Sequence edits in a nanobody designed against a Rubrivivax beta-lactamase hydrolase domain-containing protein

The target, a beta-lactamase hydrolase domain-containing protein from Rubrivivax (possibly a single domain of it): MTEIHRLSPDYAAASHEVGADWAAVAAAGYRSVINHRPDHEDGPRQPTAAEIGERVRALGLAYAHQPVADLGFGADEVQALRELLAALPKPVLAFCRSGRRSTRLYEAVLNGLQPPEAEPEVQWLV

The starting nanobody, numbered sequentially along its chain: QVQLQESGGGLVQAGGSLRLSCAASGRTFSINQMGWFRQAPGKEREFVAAINFKYDFTYDADSVKGRFAISRDNAKNTVYLQMNSLKPEDTAVYYCAASDGVASLEDARNVDYWGQGTQVTVSS

Predicted complex (target, then binder):
Amino acid sequence: MTEIHRLSPDYAAASHEVGADWAAVAAAGYRSVINHRPDHEDGPRQPTAAEIGERVRALGLAYAHQPVADLGFGADEVQALRELLAALPKPVLAFCRSGRRSTRLYEAVLNGLQPPEAEPEVQWLV
Amino acid sequence: QVQLQESGGGLVQAGGSLRLSCAASGRTFSINQMGWFRQAPGKEREFVAAINFKYDFTYDADSVKGRFAISRDNAKNTVYLQMNSLKPEDTAVYYCAASDGVASLEDARNVDYWGQGTQVTVSS
Repeated sequence: MTEIHRLSPDYAAASHEVGADWAAVAAAGYRSVINHRPDHEDGPRQPTAAEIGERVRALGLAYAHQPVADLGFGADEVQALRELLAALPKPVLAFCRSGRRSTRLYEAVLNGLQPPEAEPEVQWLV
Repeated sequence: QVQLQESGGGLVQAGGSLRLSCAASGRTFSINQMGWFRQAPGKEREFVAAINFKYDFTYDADSVKGRFAISRDNAKNTVYLQMNSLKPEDTAVYYCAASDGVASLEDARNVDYWGQGTQVTVSS
């Protein structure tokens, strides 16, 4: 069971464990996936961004790789996510190791436009 | 100023394949996206597929998923639409589209440049 945190109608964040079943992600209605994990972050057992992209695109989902190494990201990473969200089919599911980078990066996008959302909505995939 | 030239249209039997090409020329350094729309007689122009060059991803309409694939030639400012398993419903004029921006081409208002179109006819 993988926890998904819906931060808005357009964007949700999850840990890398969401990749155990990309078909369930597609069935839940997500149209795009953003991978925020740098390759080789957890050694040889971590699927590469390219390997994940092949699986996700085979299900008809758009896929982008925006590696974010840690929570010390700056304005360039925030702007890149803003542009990705303008371009990608919605809703978008983003992930990193724990979901925390994907969450904090989106919160930074919202702070540039409006106050952060007060309460995340939790969705469970089977 | 950007010019888009489509090629590869024609007549094909249902179940067949075609590959469309679109070459961009002129002031192409600012193009962030290219893609394809189509318009059947009596219908609105509808989005088919696009590729975002800035973030290196593709996306397509549900009606063509699994049958059409967009790709590009990095050296030539050219995109391709590989169309497989064609149906009579795919009969339309296919237009190349390009944009200087990154906003989704699913909304035709985000298109900055249009080609003149190429006819695709799928016979039963």

All structures and changes in binding described here are computed predictions, not laboratory measurements.

1. The first variant has glutamate in place of Tyr55, a CDR2 residue that lies against the target's helical Ala80, Glu83 and Leu84 and hydrogen-bonds to Glu83. Predicted binding is far weaker than for the parent sequence (the best design so far), which is kept. No reliable binding mode emerges, probably because the edit removes aromatic packing and brings two negative charges together.

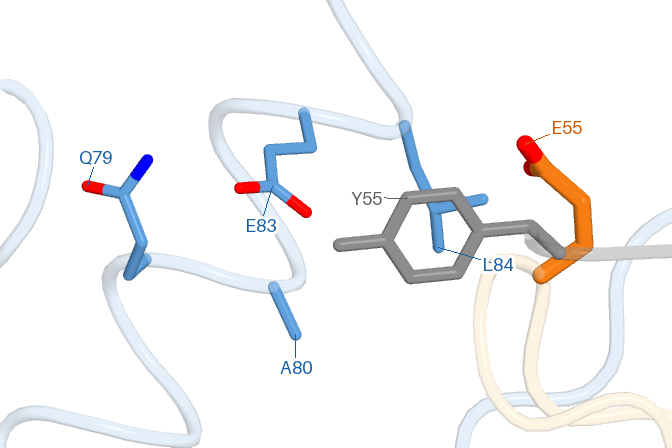
Glutamate in place of Tyr55 beside target Ala80, Glu83 and Leu84, with the old side chain gray, the new one orange and target residues blue. Throughout, dashed lines are the polar contacts of just the one model drawn; the text counts only contacts that most of the models share.

2. In CDR3, phenylalanine replaces Ala103, which grazes target Ala86 and Ala87, and valine replaces Ser104, which rests on Ala87 and shares a backbone hydrogen bond with Ala86. The variant scores below the parent sequence and is dropped. Phe103 meets Ala86, and Val104 keeps the backbone bond but packs on target Pro89 instead. The nanobody's CDR2 loses contact with Ala80 and Leu84 while reaching Ala62, suggesting an unfavorable shift that cannot be assigned to either edit.

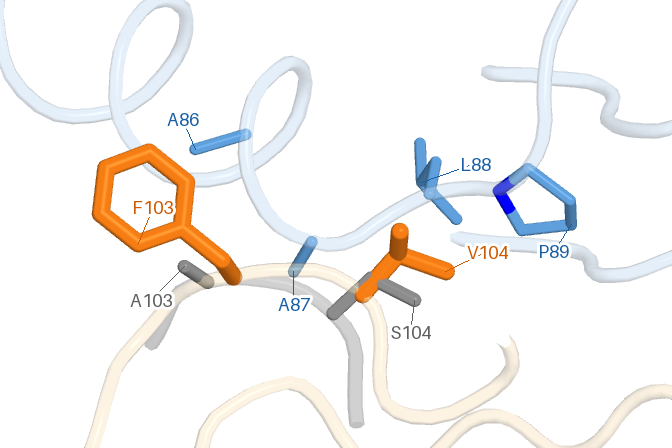
Phenylalanine and valine in place of Ala103 and Ser104, with target Ala86, Ala87 and Pro89.

3. Aspartate stands in place of Phe57, whose ring extends from CDR2 onto target Leu84, Ala87 and Leu88. This variant ranks far lower and is discarded. The model cannot place it with confidence, plausibly because a small, charged side chain is a poor cover for a nonpolar patch.

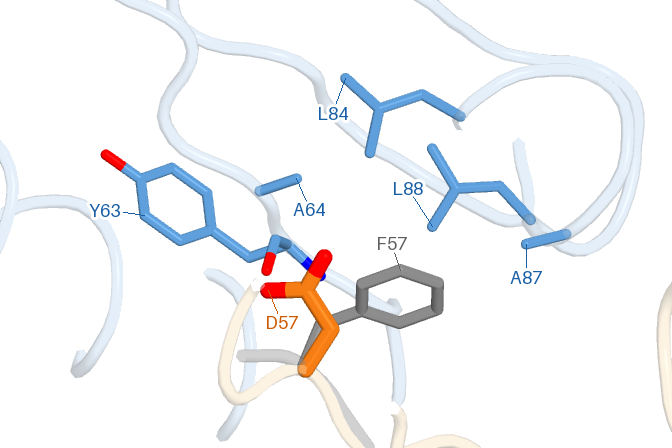
Aspartate in place of Phe57, overlaid on the parent pose, with target Leu84, Ala87 and Leu88.

4. Proline takes the place of Ala103, at the fringe of target Ala86 and Ala87. Predicted binding is stronger, and the variant becomes the parent sequence. Pro103 touches the same residues just as lightly, so contacts do not explain the gain. Its ring may restrain CDR3 in a useful shape.

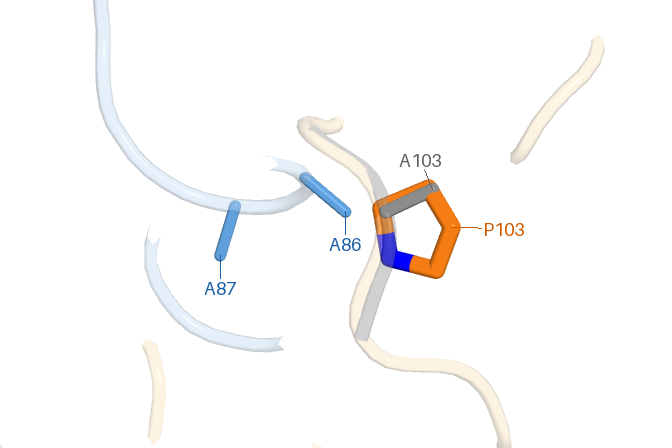
Proline in place of Ala103, with target Ala86 and Ala87.

5. Asparagine is put in place of Val102, a CDR3 residue packed against target Glu83 and Ala87. The variant underperforms heavily in silico and is not retained. Asn102 stays on Glu83 and hydrogen-bonds to its backbone, but leaves Ala87. The new bond apparently cannot make up for the loss of a nonpolar side chain.

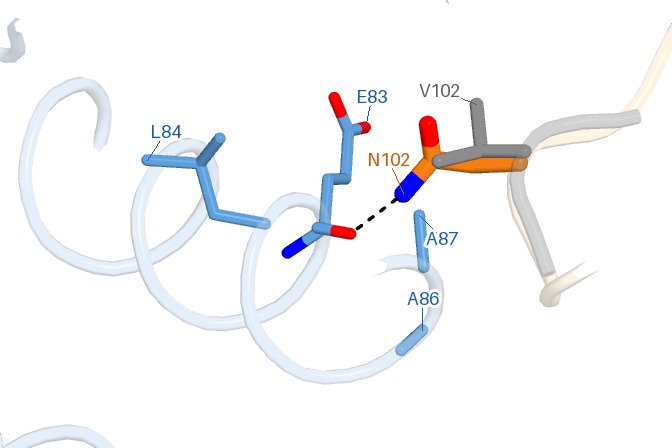
Asparagine in place of Val102, with target Glu83 and Ala87.

6. This variant carries asparagine in place of Ser104, which now holds the target only through its backbone bond to Ala86. It ranks higher and is carried forward. Asn104 preserves that bond, adds hydrogen bonds to the backbone of target Ala87 and Leu88, and packs on Ala87. The longer amide probably reaches backbone groups available where the helix ends. Meanwhile, the salt bridge to target Arg31 passes from nanobody Asp62 to Glu106.

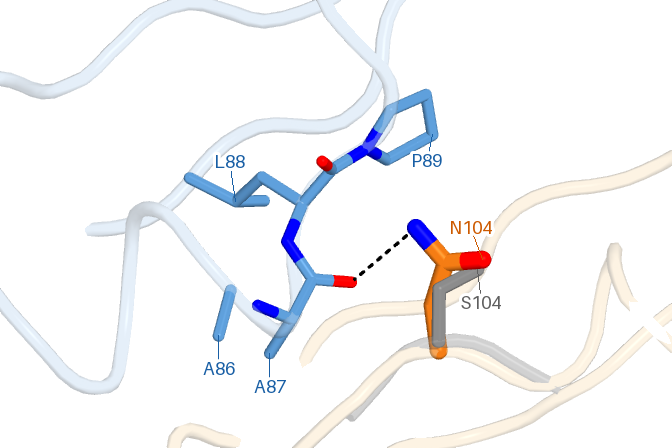
Asparagine in place of Ser104, with target Ala86, Ala87 and Leu88.

7. Valine replaces Tyr59, the CDR2 residue lying on target Pro89. Predicted binding is much weaker, so tyrosine stays. Val59 still touches Pro89, and nanobody Tyr55 and Phe57 regain target Ala80 and Leu84, but the nanobody's Asn104 loses its bond to Leu88. A broad aromatic face may seat the proline ring better than a short, branched group.

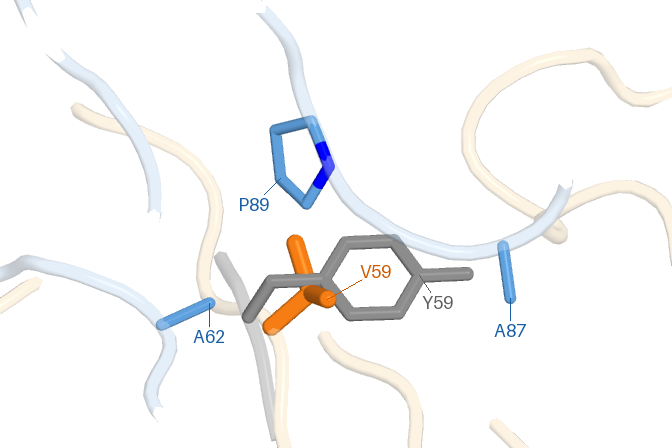
Valine in place of Tyr59, with target Ala62, Ala87 and Pro89.

8. Phenylalanine is introduced in place of Val102, which rests on target Glu83. The variant scores about level with the parent sequence, which remains unchanged. Phe102 also packs on Glu83, and nanobody Tyr55 picks up target Ala80. The position seems to accept a larger nonpolar group without rewarding size alone.

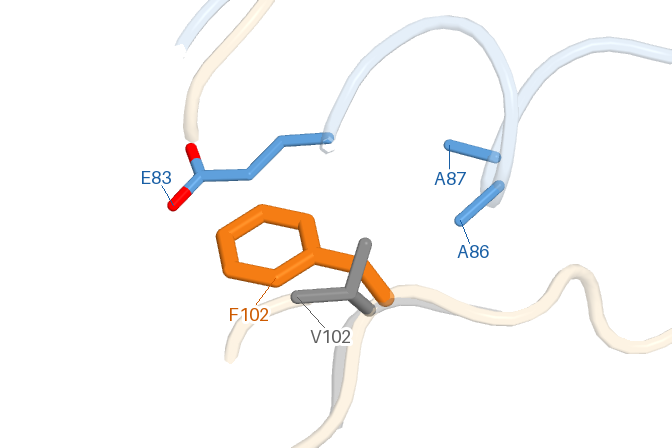
Phenylalanine in place of Val102, with target Glu83, Ala86 and Ala87.

9. Phenylalanine in place of Val102, against target Glu83, is now paired with asparagine in place of Gln33, a CDR1 residue with no consistent target contact. The pair outperforms the parent sequence in silico, and both edits are kept. Phe102 adds a backbone hydrogen bond with target Ala87, and nanobody Tyr55 and Phe57 gain Ala80 and Leu84, though the bond from Asn104 to target Leu88 is lost. Since phenylalanine alone was neutral, Asn33 appears to contribute, at least in this combination. It makes no steady contact either, so it may act by shaping neighboring loops.

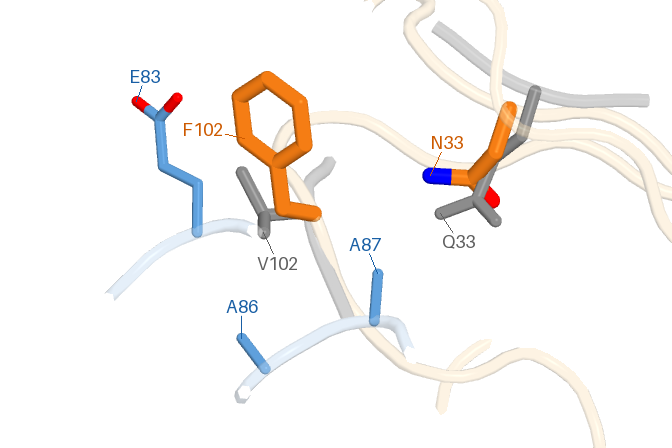
Phenylalanine in place of Val102 in the variant with asparagine in place of Gln33, beside target Glu83, Ala86 and Ala87.

10. Proline replaces Phe57, the ring covering target Leu84, Ala87 and Leu88. The variant scores far below the parent sequence and is set aside. No dependable pose is found. Although nonpolar, proline probably cannot span the patch, and it may distort the CDR2 backbone.

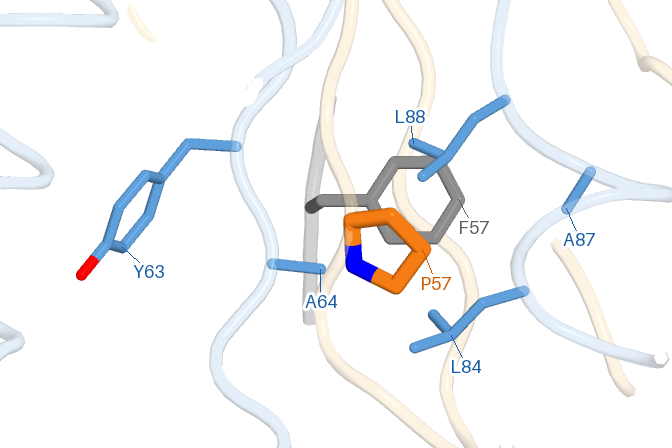
Proline in place of Phe57, with target Leu84, Ala87 and Leu88.

11. Tryptophan in place of Tyr55 accompanies glycine in place of Phe57. The original rings together cover target Ala80, Glu83, Leu84, Ala87 and Leu88. Predicted binding falls sharply, and neither edit is kept. The complex has no well-defined arrangement. Losing the ring at 57 could suffice, given the earlier variants there, so the effect of tryptophan remains unknown.

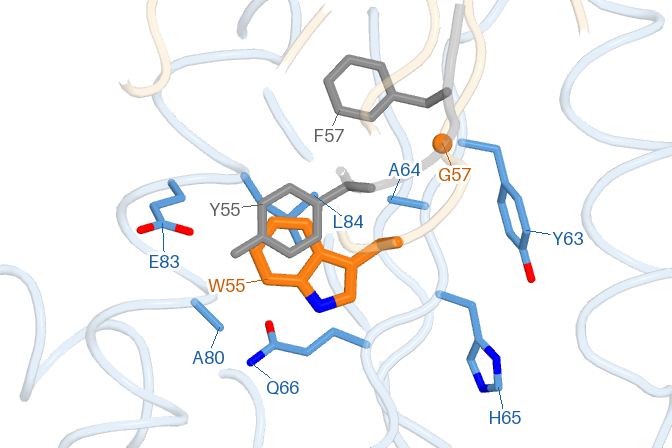
Tryptophan and glycine in place of Tyr55 and Phe57, with target Tyr63, Ala80, Glu83 and Leu84.

12. Leucine replaces Phe53, a CDR2 residue without steady target contact, and arginine replaces Phe102, which engages target Glu83 and Ala87. The variant ranks much lower and is dropped. Neither new residue holds the target, despite the opposite charges of arginine and Glu83. Nanobody Pro103 settles on target Ala86, but Asn104 loses its hold on Ala86 and Ala87. A charged residue at 102 may unseat CDR3, although Leu53 could share responsibility.

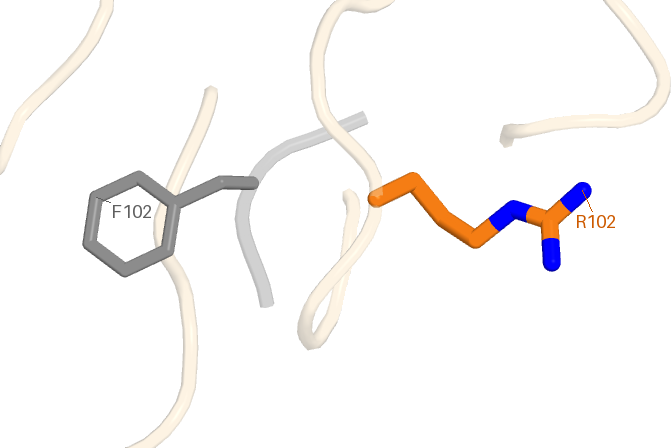
Arginine in place of Phe102, with the parent nanobody overlaid on the new pose and no target residue near enough to draw.

13. Methionine takes the place of Phe57, over target Leu84, Ala87 and Leu88. It underperforms by a wide margin in silico, and phenylalanine is retained. Again the model finds no convincing placement. Because methionine is both sizeable and nonpolar, this patch seems to require the flat, rigid shape of a ring as well.

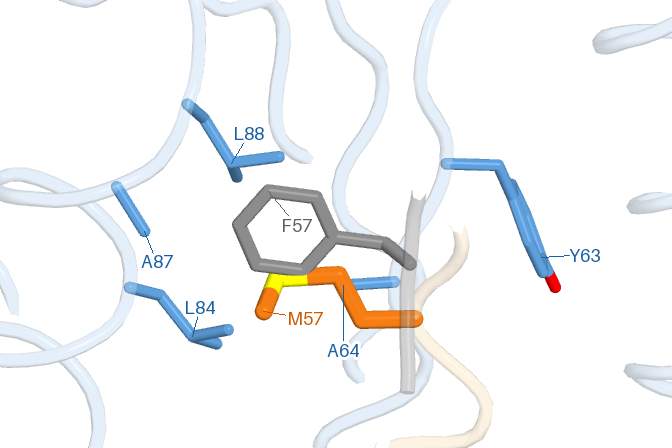
Methionine in place of Phe57, with target Leu84, Ala87 and Leu88.

14. Methionine is put in place of Phe102, which packs on target Glu83 and bonds to the Ala87 backbone. Predicted binding is essentially unchanged, and the parent sequence stands. Met102 keeps the packing without the hydrogen bond, suggesting that nonpolar contact matters more here than that bond or an aromatic ring.

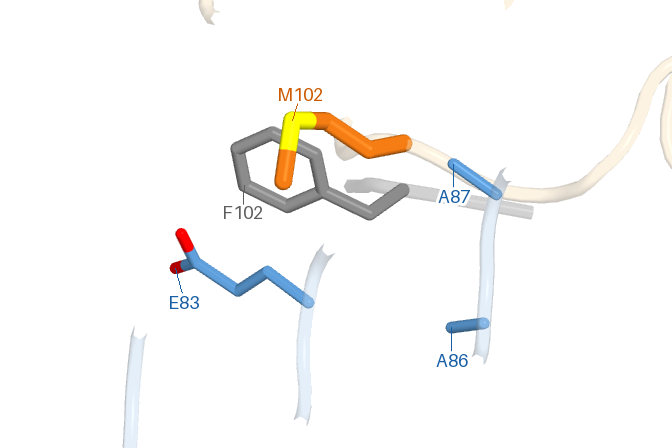
Methionine in place of Phe102, with target Glu83, Ala86 and Ala87.

15. Threonine replaces Asn104, which hydrogen-bonds to the backbone of target Ala86 and Ala87 and packs on Ala87. The variant scores below the parent sequence and is not adopted. Thr104 makes the same contacts, so they leave the decline unexplained. Its shorter, branched side chain may form them with poorer geometry.

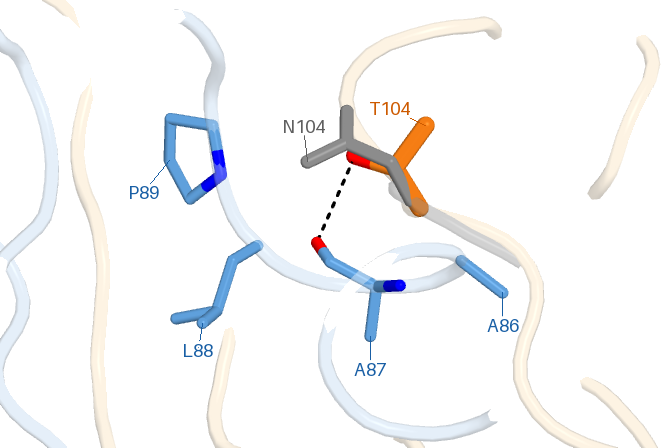
Threonine in place of Asn104, with target Ala86, Ala87 and Leu88.

16. Lysine replaces Phe102, the partner of target Glu83 and Ala87, and arginine replaces Glu106, a CDR3 residue that forms a salt bridge with target Arg31 and touches Pro89. Predicted binding is far weaker, and both edits are discarded. Lys102 has no steady contact, while Arg106 bonds to the Ala87 backbone and leaves Arg31 to nanobody Asp62. The nanobody also loses the Tyr55 bond to Glu83, the Tyr59 contact with Pro89 and the Asn104 bond to Ala86. Lost packing and repulsion from Arg31 are both plausible causes, and cannot be separated.

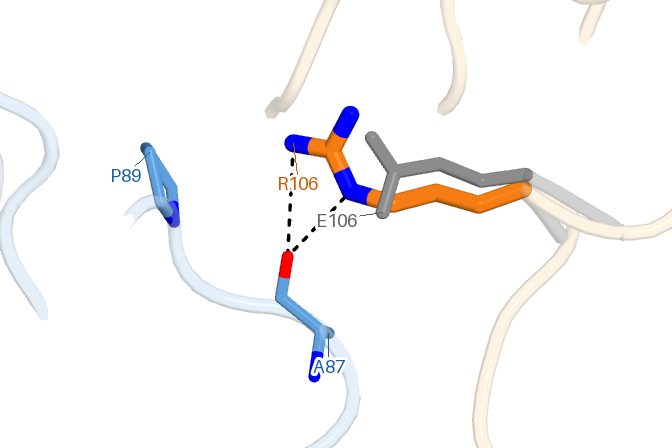
Arginine in place of Glu106, with the parent nanobody overlaid on the new pose, beside target Ala87 and Pro89.

The best design is variant 9, which carries Asn33, Phe102, Pro103 and Asn104. It ranks far above the starting nanobody and has a confidently predicted interface.

Its sequence: QVQLQESGGGLVQAGGSLRLSCAASGRTFSINNMGWFRQAPGKEREFVAAINFKYDFTYDADSVKGRFAISRDNAKNTVYLQMNSLKPEDTAVYYCAASDGFPNLEDARNVDYWGQGTQVTVSS

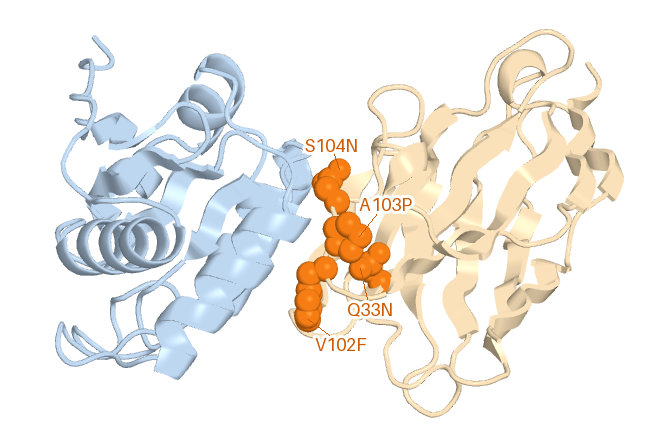
The final complex, with the target pale blue, the nanobody pale orange and the side chains that differ from the start as orange spheres.

The predictions favor a binder that covers the target's helix from Ala80 to Ala87, and the following Leu88 and Pro89, with aromatic CDR2 residues: Tyr55 on Ala80, Glu83 and Leu84, Phe57 on Leu84, Ala87 and Leu88, and Tyr59 on Pro89. In CDR3, they favor a nonpolar side chain at 102 against target Glu83, proline at 103, and asparagine at 104 to bond with the backbone at the helix end. Away from the contact surface, Asn33 is favored alongside Phe102. The modelled interface also pairs nanobody Lys54 with target Glu83, Glu106 with Arg31, and framework Lys65 with Gly60, although none of these nanobody residues is tested alone.

The predictions disfavor an acid at nanobody position 55, loss of the ring at 57 or 59, and asparagine at 102 or threonine at 104. Positive charges at 102 and 106 also appear unsuitable, though that evidence comes only from paired edits.